# Reading a minibinder interface on a Deinococcus HD-GYP protein

A tryptophan on a target helix, just past a loop containing glycine, proline and leucine, is the landmark of this site. The target is an HD-GYP domain-containing protein from Deinococcus, possibly a single domain of it, and the binder is a 93-residue miniprotein.

Target sequence: MLLSPVPLTGLLSSLTPELREHGERVAYLCQEVGLALGLSPQHLDDLRVAAWLHDLGKQDLSSEMLAKTGPLTPEEWAQIRRHPELGVHRARAVPGLSAGVLAAILSHHERWDGGGYPQGLRGHEIPRLARIIAVCDVYDALRSARVYKPVWTPAAALAEVRRGGGAAFDPEVLAAFLALEWHARSSSEAP

Starting binder: MKYLSDDEFFEEVNKAILRIIEEIKKRLGEPEVEVKFIPVNPSIQEVYIKVVDADKEEVLKILKEEGRVKKISLDKEGVFNLNFIGPLPKEES

Predicted structure:
């Protein structure tokens, strides 16, 4: 069954507050990395939209599964791993989204070493926008406040992201990310 | 060096949590244990553990024995937050 067309603004407004705020923070990080890497204005625009939407498919996951206590089963883990594909399915309802945006959503959990999903892409097989989102997504996940969780300091989060070079992350993208002055951005651009 | 895939990492985290629960039950008299996984990011497995009516120092000791845990914190509500951070190296065979 084909999805009915929806405007991008409608899709963005359908995100839960948590997903929207996460996407906004990831988009900000991605913009800084993309500028440092010399991406064109069009590719920066695609990167922003892909970052906004990268977790869109999590809205199709069972709320019961996401709220359960106890270990996740392999079947539940498999369902969580589908959110990139589910996100692409939803994003296709937006007329005129570029193929680059869709590819970035699909591949944002691929790993440089090939250990990711959904396709197991390796190295430069992974869309460049997805390689940028991957680094920023992990950093945001470490830095974000949640109930019960103290946030990781910037220094500690950067250390863990650095450890992922050559395994989870494209070394060139990671180097660009690490070269940014996070303390200046945090003090001048935070709410 | 080779690294665990995200699927293998998830399996290793589950095994570690099951070992922790077993040790808590054995050593602390079968307390009620509440465990919640937070599916934030495939490279980061966050697990919240609350052990009802147990000595927090004894629980922490058990948690620290698990070599897979990267970071342990305890909040004001008595809930332990465990972070497992991938990618993990594969064991040599």

At the start, the binder's first helix and first strand lie against that tryptophan, target Trp77, and its neighboring loop. The other strands reach the target's Tyr148, Lys149 and Trp152. The structures here, and every verdict of stronger, weaker or unchanged binding, come from computation rather than measurement. Each mutant is built on, and compared with, the incumbent, meaning the best design so far.

## The outer strands and first helix

The first mutant has asparagine in place of binder Val35, phenylalanine in place of Lys71, tyrosine in place of Val79 and glutamate in place of Ile85. It is predicted to diminish binding sharply. The original residues touch target Gly70, Tyr148, Trp152 and Arg163, but the mutant cannot be placed reliably. Putting a charge where isoleucine covered Trp152 may be costly, though no substitution is tested alone.

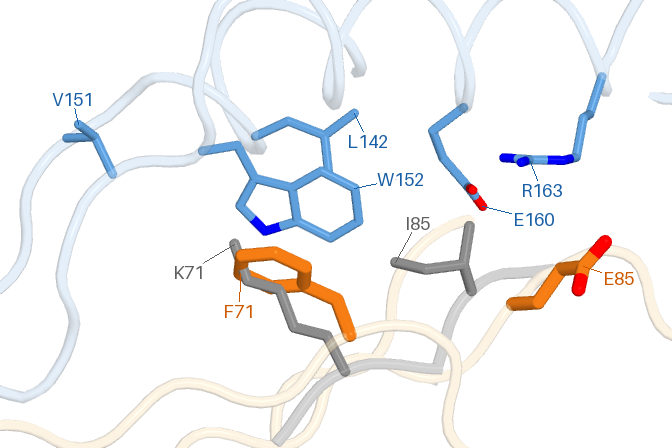
Glutamate in place of binder Ile85 and phenylalanine in place of Lys71, with old side chains gray, new ones orange and target residues, including Trp152 and Arg163, blue. Here and below, any dashes link polar atoms that lie close in one sampled model; a bond that most other predictions lack is treated as absent in the text.

Serine in place of binder Asp55, phenylalanine in place of Lys70 and arginine in place of Lys71 are together expected to hurt. Position 55 makes no lasting contact, and 71 stays against target Trp152. On the third strand, Phe70 trades a salt bridge with target Glu160 for packing against Glu160 and Trp152, while binder Asn83 loses its hydrogen bond to Trp152. The packing may not repay those polar losses.

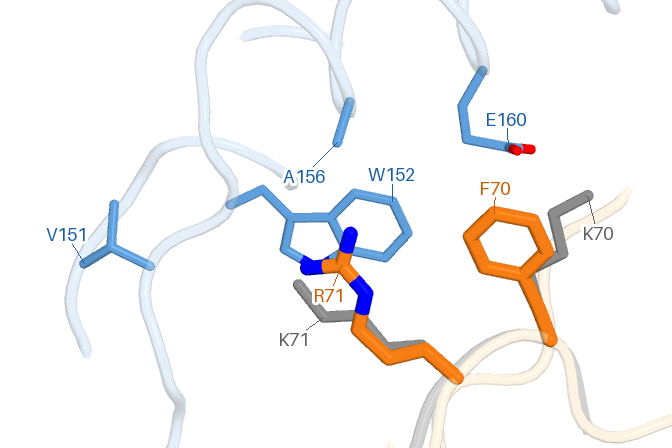
Phenylalanine in place of binder Lys70 and arginine in place of Lys71, near target Trp152 and Glu160.

With phenylalanine in place of binder Asp6, aspartate in place of Glu77 and alanine in place of Asn83, predicted binding diminishes greatly. The substitutions remove side chains that pair with target Arg111 and hydrogen-bond to Trp152; binder Glu77 has no regular partner. No dependable structure emerges to show which loss matters.

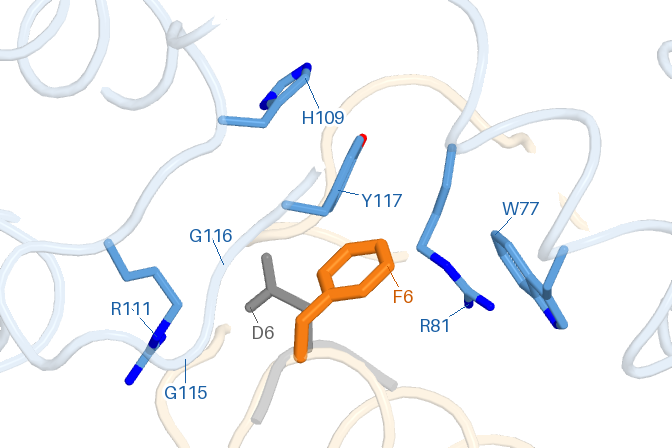
Phenylalanine in place of binder Asp6, beside target Arg111, Gly115 and Tyr117.

## The first two strands

Histidine in place of binder Asn41, with arginine in place of Lys71, is predicted to boost binding, and both carry forward. At the end of the first strand, His41 keeps the hydrogen bond to target Asp137 and adds ring packing against His109 and Val138. Arg71 lies on target Trp152 as lysine did. Fuller packing at 41 is a plausible explanation, though unisolated.

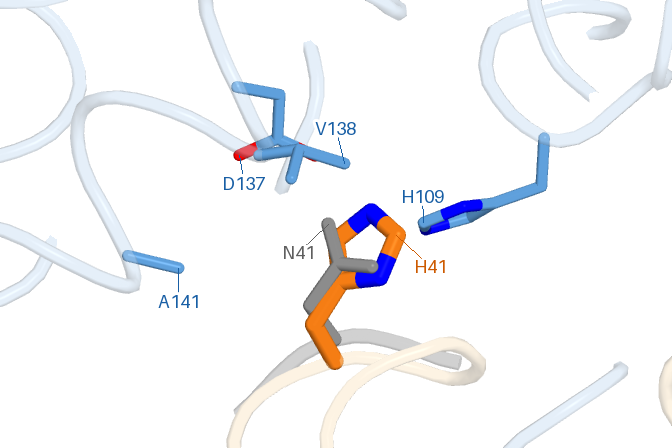
Histidine in place of binder Asn41, among target His109, Asp137 and Val138.

Next come proline in place of binder Lys36 and tryptophan in place of Tyr48, a pair expected to hurt. Trp48 rests against target Val147, Tyr148 and Lys149, where tyrosine only grazed the surface, but binder Phe37 loses contact with target Pro71. Proline lacks a backbone NH and may disturb the first strand.

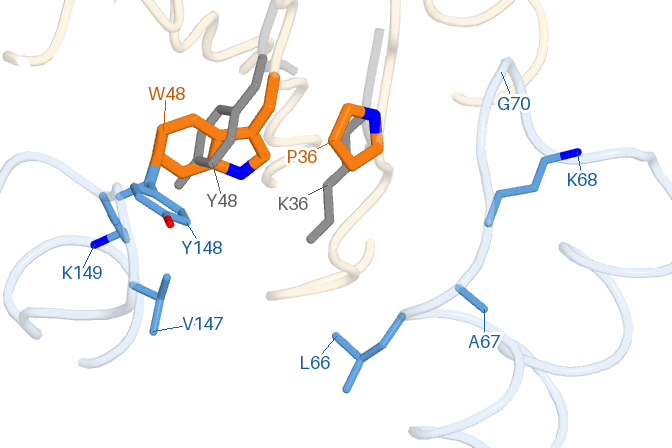
Tryptophan in place of binder Tyr48 and proline in place of Lys36, with target Lys68, Tyr148 and Lys149.

Leucine in place of binder His41 and alanine in place of Ile44 are predicted to diminish binding severely. Leucine cannot hydrogen-bond to target Asp137 through its side chain, and alanine offers little to cover Ala141 and Leu142. The central patch may be left poorly filled, but there is no trustworthy pose to check.

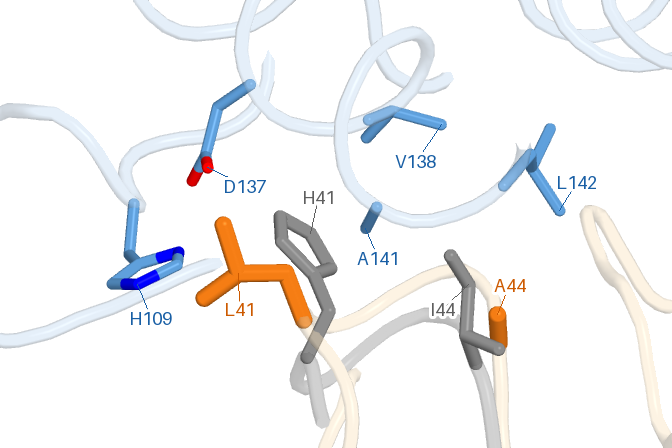
Leucine in place of binder His41 and alanine in place of Ile44, overlaid on the earlier pose beside target Asp137 and Leu142.

Glutamine in place of binder Phe37, on its own, is expected to help and joins the incumbent. The ring leaned on target Pro71, whereas glutamine lies against Leu72 and hydrogen-bonds to its backbone. Exposed loop backbone apparently suits an amide partner. The gain comes even though binder His41 loses its bond to target Asp137.

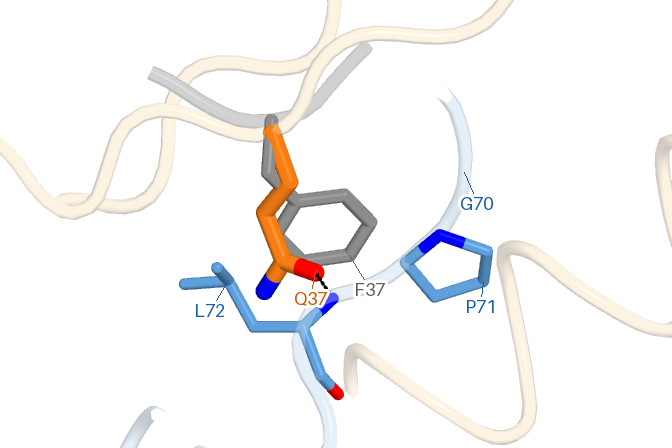
Glutamine in place of binder Phe37, alongside target Gly70, Pro71 and Leu72.

## Around target Trp77 and Tyr148

Methionine in place of binder Asp6, asparagine in place of both Asp7 and Gln45, and lysine in place of Pro87 are expected to hurt badly. The two aspartates formed salt bridges with target Arg111 and Arg81, Gln45 brushed Trp77, and Pro87's backbone bonded to Arg163. Removing both acids near these arginines may contribute, but the mutant's placement is too uncertain to tell.

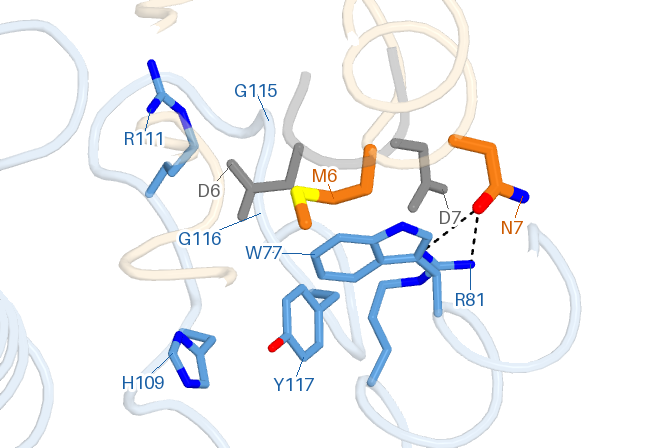
Methionine in place of binder Asp6 and asparagine in place of Asp7, near target Trp77, Arg81 and Arg111.

Another mutant puts tyrosine in place of binder Leu18, phenylalanine in place of Gln45, valine in place of Tyr48 and isoleucine in place of Val69. It is predicted to boost binding and becomes the incumbent. From the helix, Tyr18 newly reaches target Pro71. On the second strand, Phe45 and Val48 turn glancing contacts into packing against target Trp77 and Tyr148, respectively. Position 69 stays off the interface. Better coverage of these rings probably helps, but the credit belongs to the set.

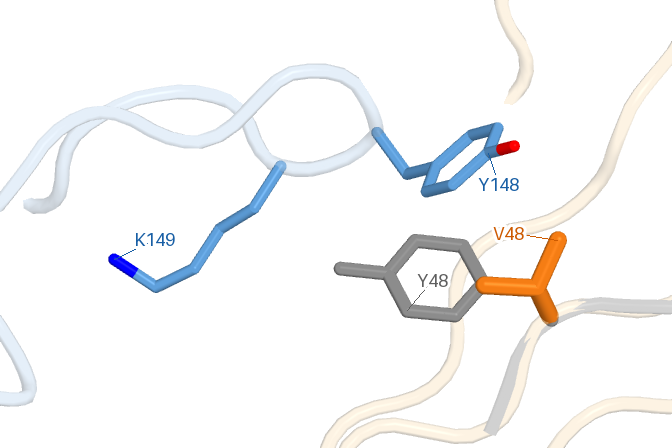
Valine in place of binder Tyr48, by target Tyr148 and Lys149.

Threonine in place of binder Phe10, with tyrosine in place of Val48, is predicted to diminish binding steeply. Phe10 spans target Leu72, Thr73, Pro74 and Trp77; threonine keeps only Trp77, although it adds a hydrogen bond to Arg81. Binder Tyr48 again only skims the target. New bonds from binder Lys36 to the target backbone apparently cannot replace the lost nonpolar packing.

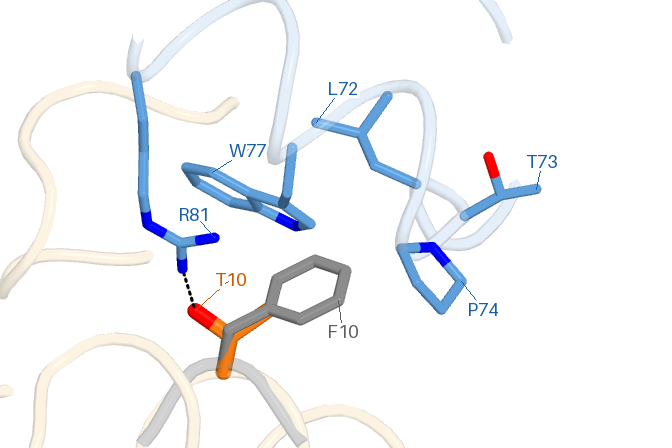
Threonine in place of binder Phe10, with target Leu72, Pro74, Trp77 and Arg81.

## The charged flanks

Glutamate in place of binder Asp6 and histidine in place of Ile85 are expected to hurt. Glu6 keeps the links to target Arg111 and Gly115 and adds packing on Tyr117. His85 gains a hydrogen bond to target Glu160 but drops the backbone bond to Arg163, and binder Asn83 lets go of target Trp152. A less well seated fourth strand could explain the result.

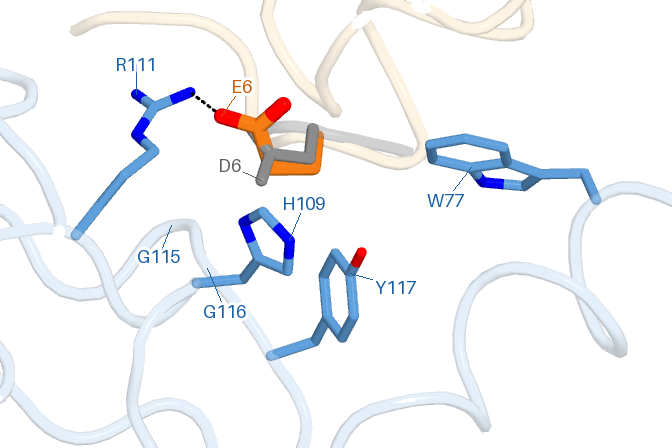
Glutamate in place of binder Asp6, near target Arg111, Gly115 and Tyr117.

Putting leucine in place of binder Glu46 and threonine in place of Pro87 is predicted to diminish binding. Leu46 touches target Tyr148 but forfeits the salt bridge with Arg146. In the terminal loop, Thr87 loses the backbone bond to target Arg163. Either polar loss could matter.

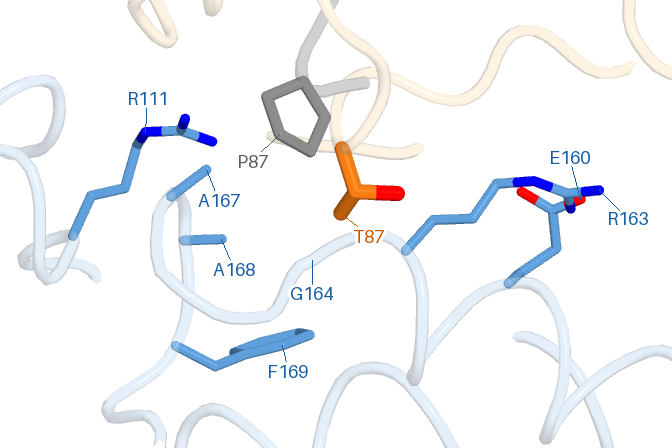
Threonine in place of binder Pro87, beside target Glu160, Arg163 and Ala168.

Phenylalanine in place of binder Asp6, glutamine in place of His41 and lysine in place of Arg71 leave predicted binding about level, so the incumbent stays. Phe6 loses the salt bridge but lies against target Arg111, Gly116 and Tyr117, keeping the backbone bond to Gly115. Gln41 exchanges packing for a hydrogen bond to target Asp137, and Lys71 still meets Trp152. Phenylalanine at 6 is therefore tolerable in this setting, despite the earlier mutant that contained it.

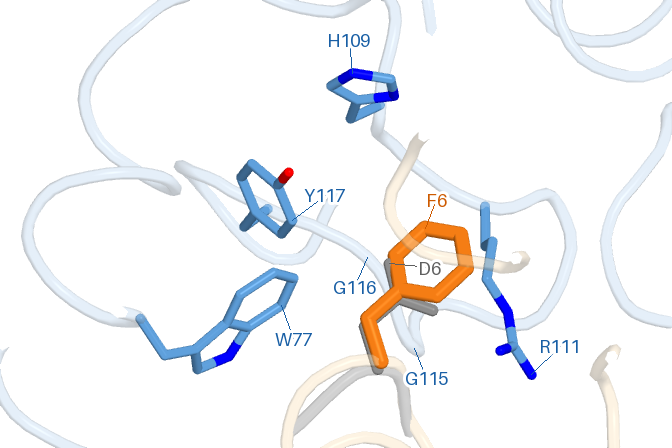
Phenylalanine in place of binder Asp6, with target Arg111, Gly116 and Tyr117.

## Target His109 and the two tryptophans

Serine in place of binder Gln37, phenylalanine in place of His41 and leucine in place of Pro42 are expected to hurt. Ser37 loses the hydrogen bond to target Leu72. Phe41 shifts to target His22, Asp137 and Ala141, while Leu42 leaves Tyr117 and reaches Ala134, Val138 and Phe169. The lost bond, or extra bulk at the turn, may outweigh these additions.

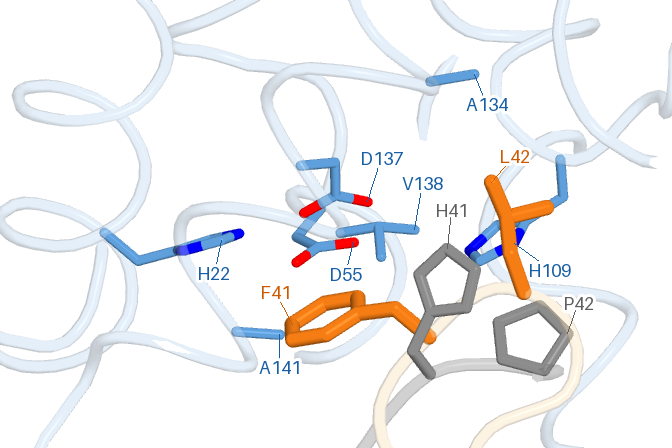
Leucine in place of binder Pro42 and phenylalanine in place of His41, among target His22, His109 and Val138.

With asparagine in place of binder Tyr3, leucine in place of Asp6, phenylalanine in place of Pro42 and arginine in place of Lys70, binding is predicted to diminish. Phe42 packs broadly around target His109 and Phe169, and Arg70 retains the salt bridge to Glu160. However, binder residues 3 to 6 lose their hold on target Ala167, Arg111 and Gly115, which may cost more than the new ring supplies.

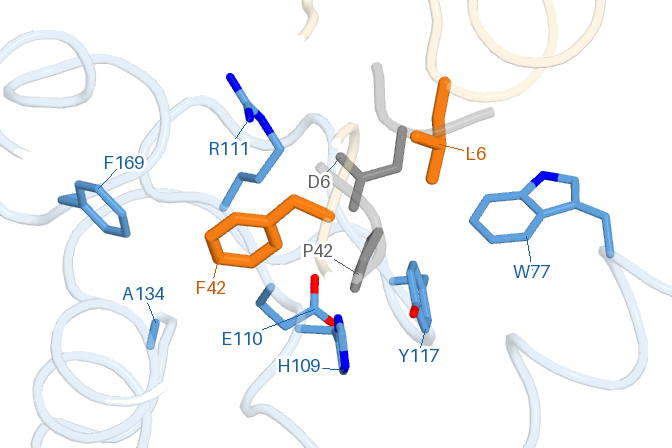
Phenylalanine in place of binder Pro42 and leucine in place of Asp6, near target His109, Arg111 and Tyr117.

Tryptophan in place of binder Asp7, glutamine in place of Val35 and glutamate in place of Asn83 are expected to help, and all are kept. Trp7 replaces polar links to target Trp77 and Arg81 with packing across Pro74, Trp77, Ala78 and Arg81. Gln35 keeps its backbone bond to target Gly70 and adds contact with Pro71. Glu83 preserves the hydrogen bond to target Trp152 and, along with binder Glu46, gains a salt bridge to target Lys149. Both aromatic burial and charge pairing may contribute.

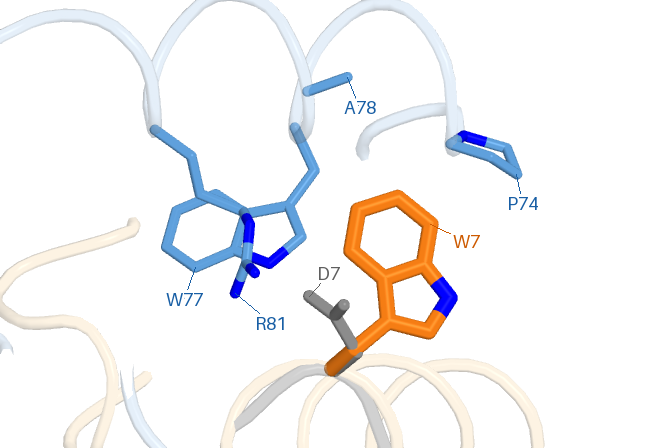
Tryptophan in place of binder Asp7, against target Pro74, Trp77, Ala78 and Arg81.

## What the target wants

That mutant is the best design overall, with a confidently modelled interface and far better predicted binding than the start. It carries Trp7, Tyr18, Gln35, Gln37, His41, Phe45, Val48, Ile69, Arg71 and Glu83.

Final binder: MKYLSDWEFFEEVNKAIYRIIEEIKKRLGEPEVEQKQIPVHPSIFEVVIKVVDADKEEVLKILKEEGRIKRISLDKEGVFNLEFIGPLPKEES

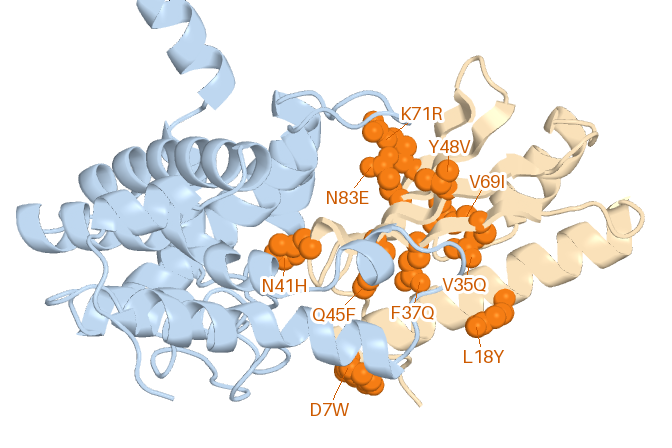
The final complex, with the target pale blue, the binder pale orange and side chains that differ from the start as orange spheres.

The predictions favor aromatic side chains at binder positions 7, 10 and 45 around target Trp77, plus tyrosine at 18 against Pro71. They also favor hydrogen bonds to the adjacent loop's backbone. Binder Gln37 supplies one and is the only substitution shown to help by itself.

In the center, the preferred binder residues are histidine at 41, compact proline at 42 and hydrophobic isoleucine at 44. Across the sheet, the predictions favor valine at 48 against target Tyr148, acids at 46 and 83 facing the Arg146 and Lys149 patch, and a positive charge at 70 opposite Glu160. Binder Ile85 and Pro87 maintain backbone bonds to target Arg163. Aspartate is a sensible default at binder position 6, although its salt bridge appears replaceable.

On the evidence of combined substitutions, the predictions argue against shrinking binder Phe10 or Ile44, putting proline at 36, using large rings at 48, or enlarging Pro42. Extra packing repeatedly fails to improve predicted binding when existing anchors slip.